The binder covered a mixed surface on a bacterial RES domain protein: an exposed tryptophan with leucines and a tyrosine nearby, and a stretch rich in arginine. All structures and binding effects described here came from calculation rather than experiment.

Target sequence: MIVYRITKKWLADDLSGEGAKLYGGRWNPEGHPVVYTSESRSLAALEFYAHRSRSRHLIDLTLVQIVIPDDVEAKHLKLGDLPEGWDNYPAPDSLALIGAEWLNSKSSLSLIVPSAIVPQESNVLINPAHDEMRRVFIGEVEEFSFDRRFLA

Starting minibinder, 63 residues: LSEDNLEEVRETLREVAAVRGLTIPDDFDYSSAAAVRGWLEQNKDKIHYKLLLAHMKRLFGNQ

The predicted pose of the binder on its target:
């Protein structure tokens, strides 16, 4: 399975999940390392754009391909299994607790979740503490730029 | 140093430090170009030093 992440150039080689650990996210509390990725390049771009607060953050970017082994089953969360308001901003704390339970259990290498931005599409979480994490690797890395019409 | 650029300096250094297992002093002055350059130099063998230095120089107005 191939997934995508947009990062700053100086973080392009990182699979530690330490950024998510530092601040928390929709699916993890602070203190829980996790790697957030998207199923497509365009969704990765939307997710990065939605998290940035200012146009000056749209420089020095890379599009990072991450390769997850196909013989390791992913866990899936379906739209129908999620609480009402799961896609709110800010995210309900209950989603971070669901993510923490998955991370702590190490029940799967990856967790496939609906995107709060495009719920018909998926983001893919990777647990860096899972035994199969050693089989996750960075594929292609290329410079990424948003079209200038996104830049103010 | 604008509030937006100060926040970018802080977020960038904190994330790099977390990813690389480095420390930032609790009283670190993120608004000081000299302090930021010093921290990058001190840790240059553990970070993408040239990229980070160029990024910080742009945020401080090439100081």
């Amino acid at each position: 399975m191939i997934v995508y992440r947009i990062t700053k150039k100086w973080l392009a080689d990182d699979l530690s999940g330490e950024g998510a650990k530092l601040y928390g996210g929709r699916w993890n509390p602070e203190g829980h390392p996790v790697v957030y990725t998207s199923e497509s390049r365009s969704l990765a771009a939307l997710e990065f754009y939605a998290h940035r607060s200012r146009s000056r953050h749209l420089i020095d970017l890379t599009l990072v391909q991450i390769v997850i082994p196909d013989d390791v089953e992913a866990k899936h969360l379906k739209l129908g299994d999620l609480p009402e308001g799961w896609d709110n901003y800010p995210a309900p704390d209950s989603l971070a607790l669901i993510g923490a339970e998955w991370l702590n259990s190490k029940s799967s290498l990856s967790l496939i979740v609906p995107s709060a931005i495009v719920p018909q599409e998926s983001n893919v979480l990777i647990n860096p503490a899972h035994d199969e994490m050693r089989r996750v690797f960075i594929g292609e890395v290329e410079e990424f730029s948003f079209d200038r019409r996104f830049l103010a | 140093l604008s509030e937006d650029n100060l926040e970018e300096v802080r977020e960038t250094l904190r994330e790099v430090a977390a990813v690389r297992g480095l420390t930032i002093p609790d009283d670190f002055d993120y608004s000081s170009a000299a302090a930021v350059r010093g921290w990058l130099e001190q840790n240059k063998d553990k970070i993408h030093y040239k990229l980070l230095l160029a990024h910080m120089k742009r945020l401080f107005g090439n100081q």

Below, names such as W10 always mean target residues, while numbered positions belong to the binder. The binder's first and third helices made most of the contacts.

Round 1 changed E to D at position 11, E to R at 15, R to P at 20 and H to D at 55. The original residues had, respectively, grazed Y23, rested on L11 and G19, formed a salt bridge with D13 and leaned on W10. Computed binding fell sharply, and no reliable pose emerged. Proline may have disrupted the helix, though any of the substitutions could have contributed.

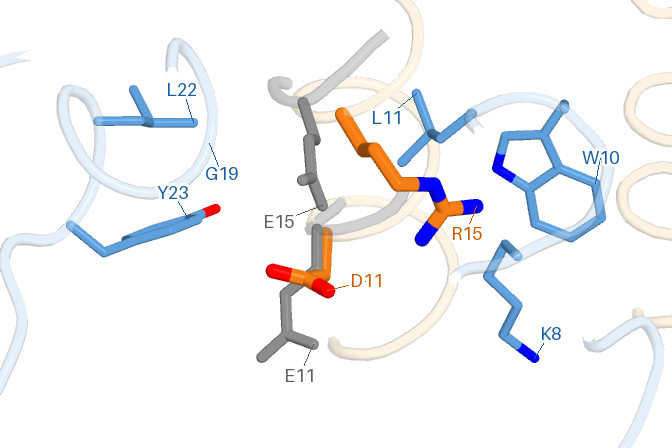
E to R at position 15 and E to D at 11, overlaid on the earlier pose near L11, G19 and Y23, with old side chains gray, new ones orange and target residues blue. Each close-up shows one of several predicted models, with close polar atoms joined by dashes; some don't hold up in repeat predictions, and the text doesn't count them.

Round 2 tried E to D at position 8, which paired with K8 and touched R56 and H57, and L to F at 52, on W10. The variant was far inferior by the score. Phenylalanine still met W10, but aspartate kept only H57, probably being too short to reach the others.

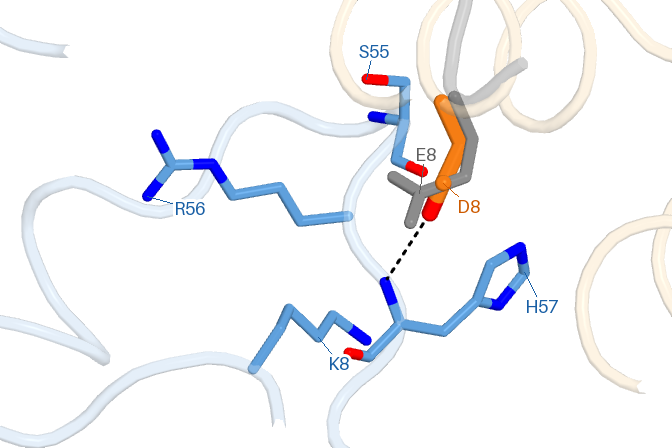
E to D at position 8, with K8, R56 and H57.

Round 3 combined E to A at positions 7 and 8, E to R at 15 and A to P at 18. Position 7 had no steady contact, 8 bridged to K8, 15 lay on L11 and G19, and 18 brushed E18 and L22. Predicted binding was much weaker, with no dependable placement. Lost acidic side chains and a helix-breaking proline were both plausible causes.

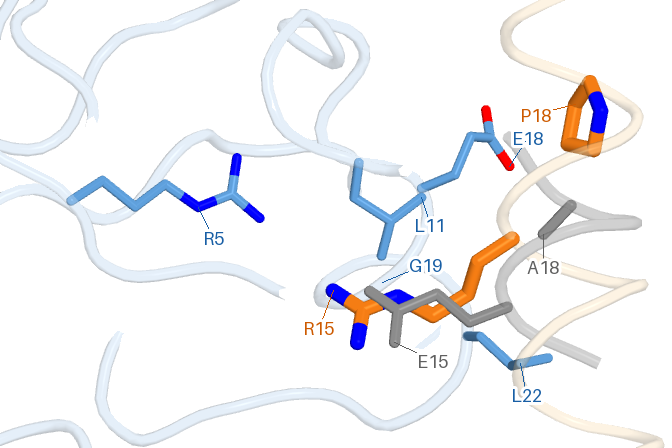
E to R at position 15 and A to P at 18, near L11, E18 and L22.

In round 4, E to G at position 15, over L11 and G19, accompanied L to I at 52, against W10. Computed binding dropped steeply and the pose became uncertain. Glycine offers no side chain for packing and loosens helices, which made it the likelier cause.

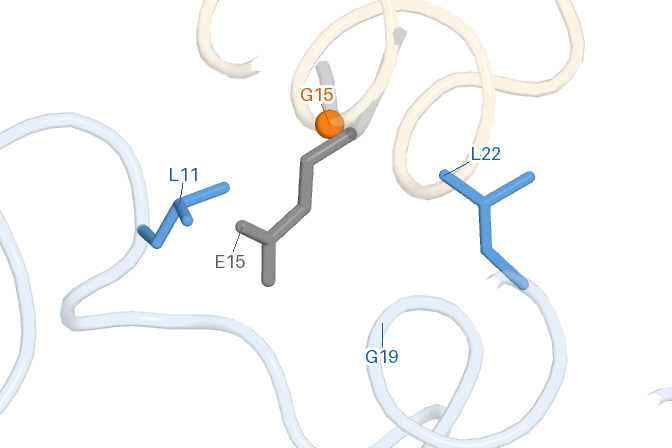
E to G at position 15, overlaid on the earlier pose beside L11 and G19.

Round 5 substituted E to I at position 8, E to Q at 15, R to E at 20 and L to M at 59. The first three had engaged K8, L11 and D13, respectively; the fourth had no regular partner. This design was far inferior by the score and could not be placed with confidence. It had given up the charges behind both the K8 and D13 salt bridges, a possible explanation.

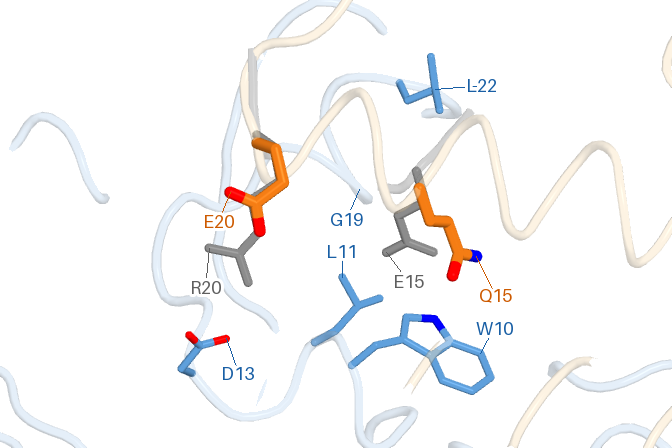
E to Q at position 15 and R to E at 20, overlaid on the earlier pose near L11 and D13.

Round 6 paired N to R at position 5, which skimmed R56, with L to K at 52, on W10. The variant was predicted to bind much more weakly and lacked a credible pose. Arginine may have repelled R56, while lysine brought charge to a hydrophobic contact.

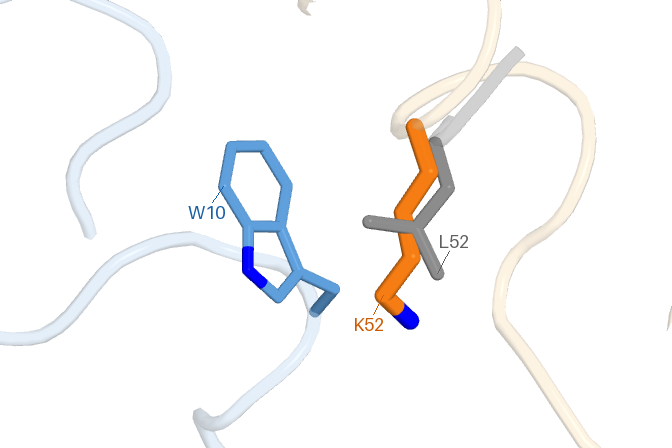
L to K at position 52, beside W10.

Round 7 made K to N at position 46, which had no steady target contact, and L to I at 52, on W10. Computed binding went up, and this became the best design so far. Asparagine stayed clear of the target and isoleucine still lay against W10, so these contacts did not explain the gain. Isoleucine was evidently acceptable, however, pointing further toward glycine as the problem in round 4.

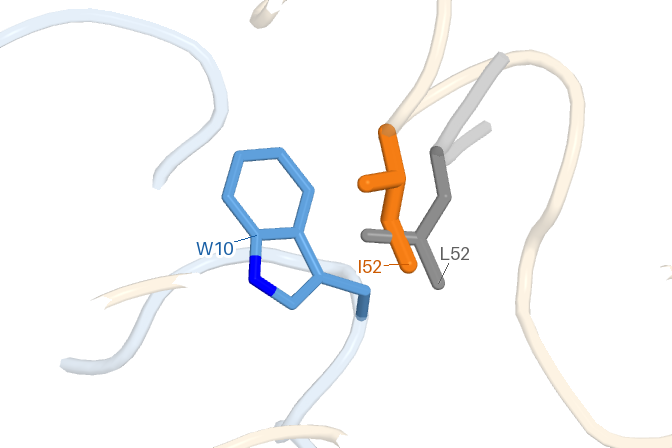
L to I at position 52, against W10.

Round 8 applied four substitutions to that design: N to D at position 5, V to I at 16, I to L at 52 and R to I at 58. Position 5 had hydrogen-bonded to R56, 16 had grazed W10, 52 had packed against it, and 58 had touched I59 and paired with D60. Computed binding was essentially unchanged, and the substitutions were not kept. Aspartate gained a salt bridge to R56 and a hydrogen bond to H57, perhaps offsetting the lost D60 bridge.

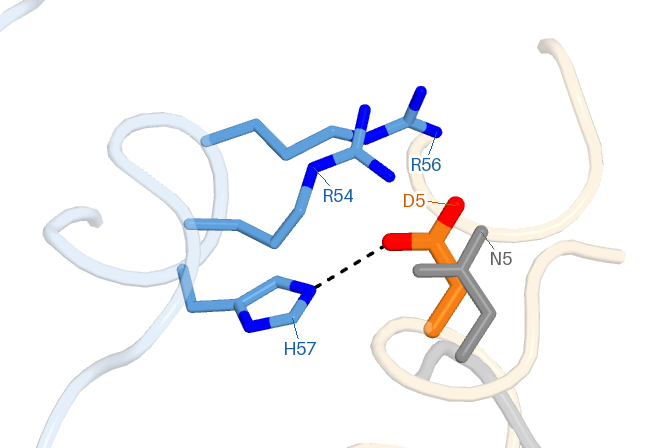
N to D at position 5, with R54, R56 and H57.

Round 9 took N to D at position 5, E to R at 8, R to K at 14 and A to L at 18. In order, these positions had contacted R56, H57, the L22 and Y23 pair, and, faintly, E18. The result was far inferior by the score, with no trustworthy pose. Since the aspartate had just been tolerated, suspicion fell on the others, especially the added positive charge near R56.

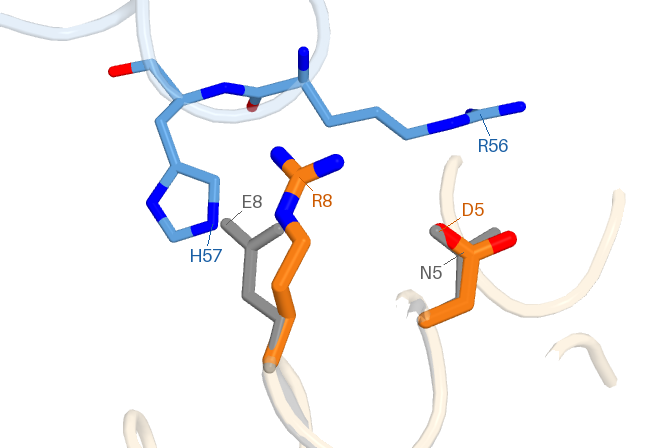
E to R at position 8 and N to D at 5, overlaid on the earlier pose by R56 and H57.

Round 10 introduced L to M at position 1, E to S at 11 and 15, and A to S at 34. Positions 1 and 34 had no lasting contacts; 11 now lay on Y23 and paired with R52, and 15 covered L11 and G19. Computed binding went far down, leaving the placement unresolved. Serine was probably too small to replace the glutamates, whose carbon stems can pack against a surface.

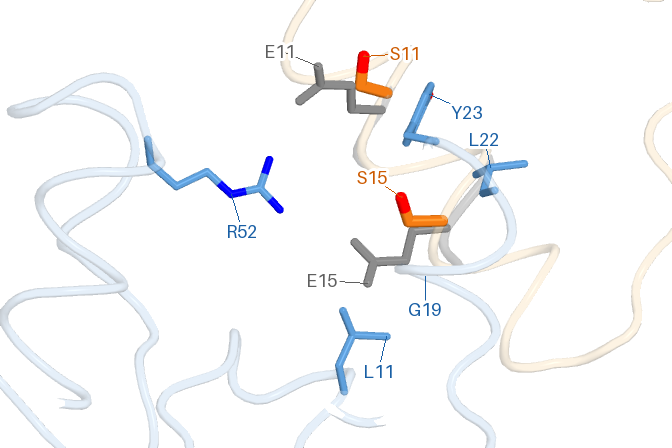
E to S at positions 15 and 11, overlaid on the earlier pose near L11, Y23 and R52.

Round 11 tested E to L at position 8, a hydrogen-bond partner of H57, and E to Y at 11, next to Y23 and R52. The design was predicted to bind far more weakly. Leucine found no steady contact, tyrosine kept only Y23, and in the shifted pose position 14 left L22 and Y23. The glutamates' polar contacts may have helped align the helix.

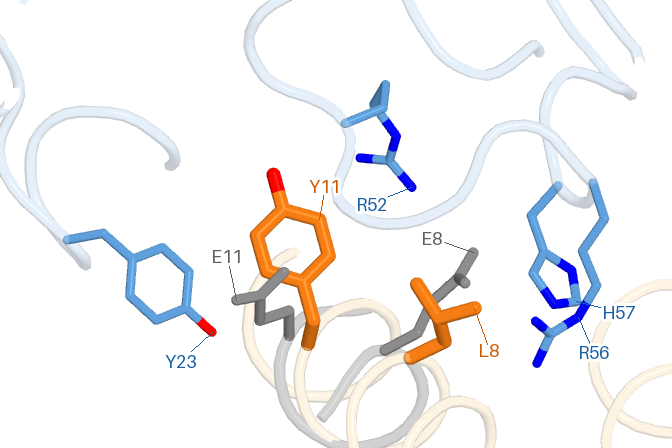
E to Y at position 11 and E to L at 8, with Y23, R52 and H57.

In round 12 came E to K at position 8, against H57, and A to S at 18, just touching E18. Computed binding declined greatly, and no convincing pose remained. Reversing the charge beside a basic patch seemed the likelier reason.

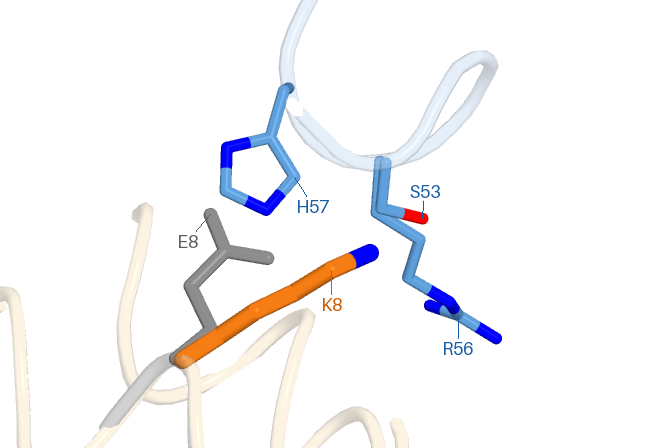
E to K at position 8, overlaid on the earlier pose near R56 and H57.

Round 13 changed R to V at position 14, V to I at 19, L to F at 51 and R to D at 58. The old residues had met L22 and Y23; L11 and D14; K9 and W10, lightly; and I59 and D60. The variant proved far inferior by the score. Isoleucine and phenylalanine added packing, but valine lost Y23 and aspartate lost both partners, possibly repelled by D60.

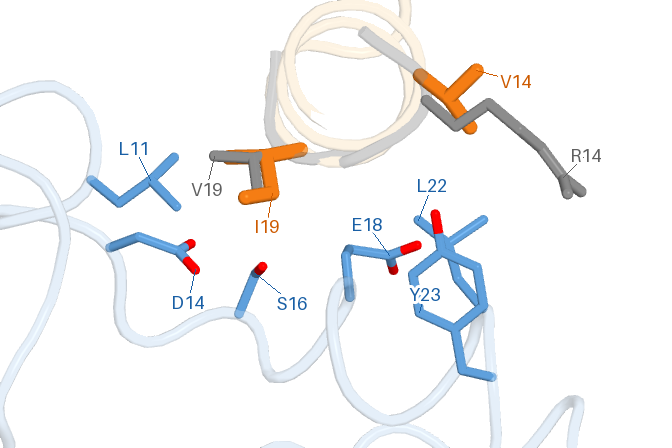
V to I at position 19 and R to V at 14, with L11, D14, L22 and Y23.

Round 14 combined E to A at position 8, R to Y at 10, E to G at 11 and R to E at 14. Position 8 had bonded to H57 and the others had touched Y23, with 11 also reaching R52 and 14 reaching L22. Predicted binding weakened greatly. Alanine and glycine made no steady contacts, a loss that the new hydrogen bond from position 14 to Y23 apparently could not repay.

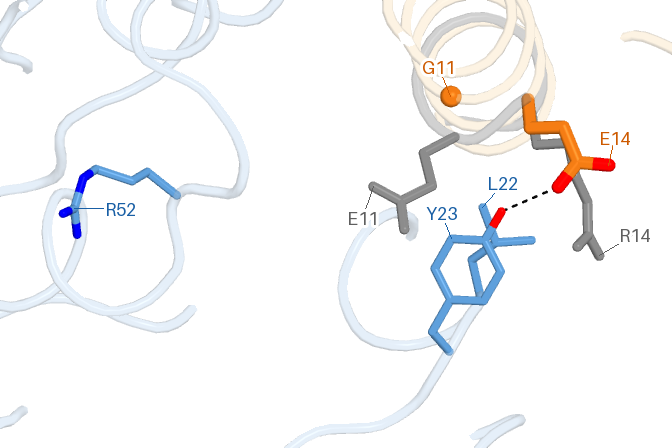
R to E at position 14 and E to G at 11, with L22, Y23 and R52.

Round 15 made E to L at position 8, E to I at 11 and 15, and A to K at 18, where the main partners had been H57, Y23 and R52, L11, and E18. Computed binding fell a long way, without a reliable pose. Hydrophobic bulk seemed a poor replacement for these glutamates.

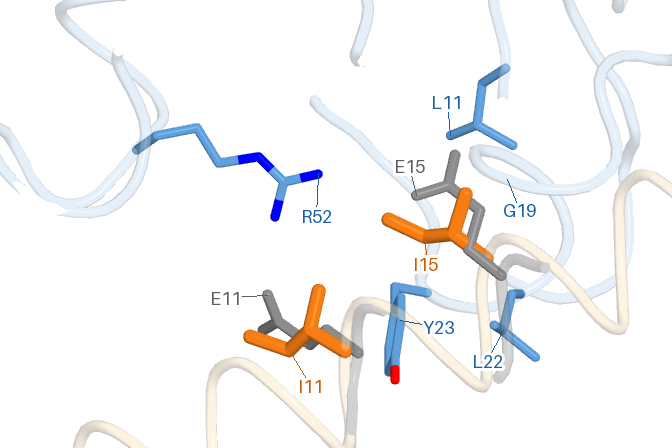
E to I at positions 15 and 11, overlaid on the earlier pose near L11, Y23 and R52.

Round 16 tried E to R at position 8, H to V at 48, I to L at 52 and R to D at 58. Position 8 had faced H57, 48 and 52 had flanked W10, and 58 had paired with D60. The design was far inferior by the score, and its placement was uncertain. Both charge reversals may have set like charges together.

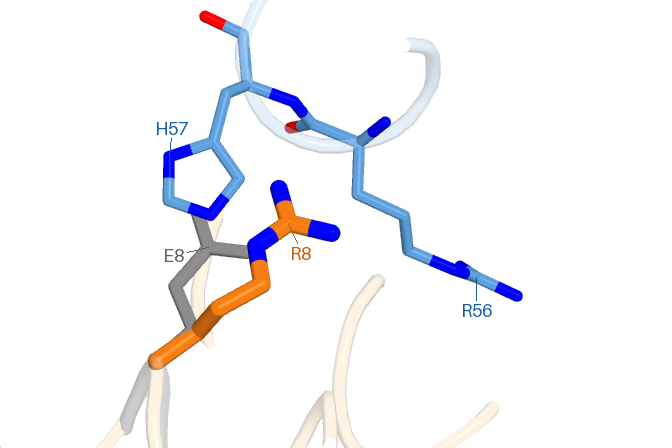
E to R at position 8, overlaid on the earlier pose by R56 and H57.

Round 17 brought D to E at position 4, N to D at 5, L to E at 51 and H to Y at 55. Position 4 had by then no steady contact, 5 bonded to R56, 51 brushed K9 and W10, and 55 rested on W10. This variant was predicted to bind more tightly and became the best design so far. Position 4 reached R54, while 5 formed salt bridges with R54 and R56 and a hydrogen bond to H57. Position 51 settled onto K9 and W10, and the tyrosine spanned K8, W10 and I59, hydrogen-bonding to K8. Better charge matching and a broader ring probably outweighed position 20 losing its D13 bridge, though no substitution could be credited alone.

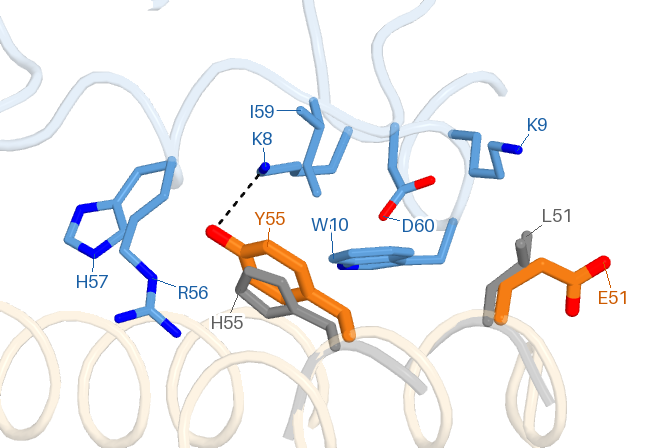
H to Y at position 55 and L to E at 51, with K8, K9, W10 and I59.

Round 18 altered this design with E to D at position 4, D to S at 5, E to V at 7 and R to W at 14. Position 4 had touched R54, 5 had engaged R54, R56 and H57, 7 had been free, and 14 had held L22 and Y23. Computed binding went down. Although position 4 gained a salt bridge to R54, serine merely skimmed S55 and tryptophan only grazed L22 and Y23, losses that probably dominated.

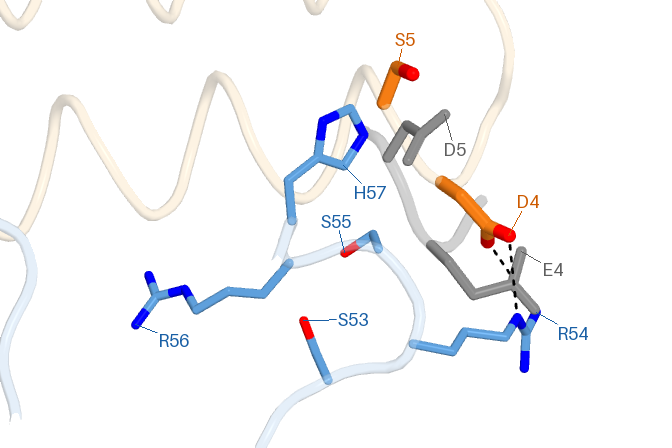
E to D at position 4 and D to S at 5, with R54, S55, R56 and H57.

Round 19 paired R to K at position 10, which brushed Y23, with Y to V at 55, which spanned K8, W10 and I59. The variant was far inferior by the score. Lysine made no steady contact, valine retained only W10, and position 5 lost its hydrogen bond to H57. Losing the tyrosine's reach was the likelier cause.

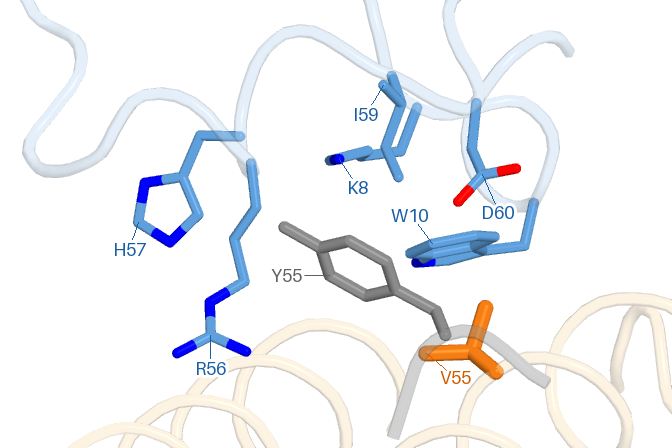
Y to V at position 55, with K8, W10 and I59.

The best design overall came from round 17 and carried the substitutions of rounds 7 and 17. It had a confidently modelled interface and was predicted to bind far more tightly than the start.

Final sequence: LSEEDLEEVRETLREVAAVRGLTIPDDFDYSSAAAVRGWLEQNKDNIHYKEILAYMKRLFGNQ

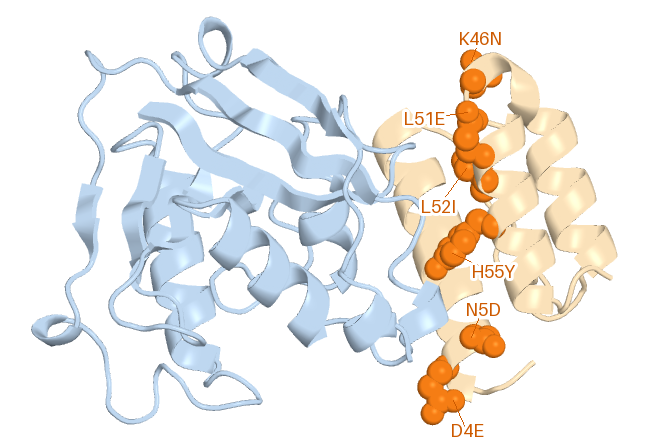
The final complex, with the target pale blue, the binder pale orange and side chains differing from the start as orange spheres.

For this target, the predictions favored an acidic face on the binder's first helix: aspartate at position 5 toward R54, R56 and H57, and glutamates at 8, 11 and 15 against H57, Y23 and L11, respectively. Every variant replacing one of those glutamates fared much worse, though always with other substitutions present. Arginine at 14 suited L22 and Y23, and valine at 19 covered L11. Around W10, the favored arrangement was threonine at 12, histidine at 48, glutamate at 51, isoleucine or leucine at 52, and tyrosine at 55, extending to K8 and I59. The predictions argued against positive charge at positions 5, 8 and 52, aspartate at 58, small residues at 55, and proline or glycine within the first helix.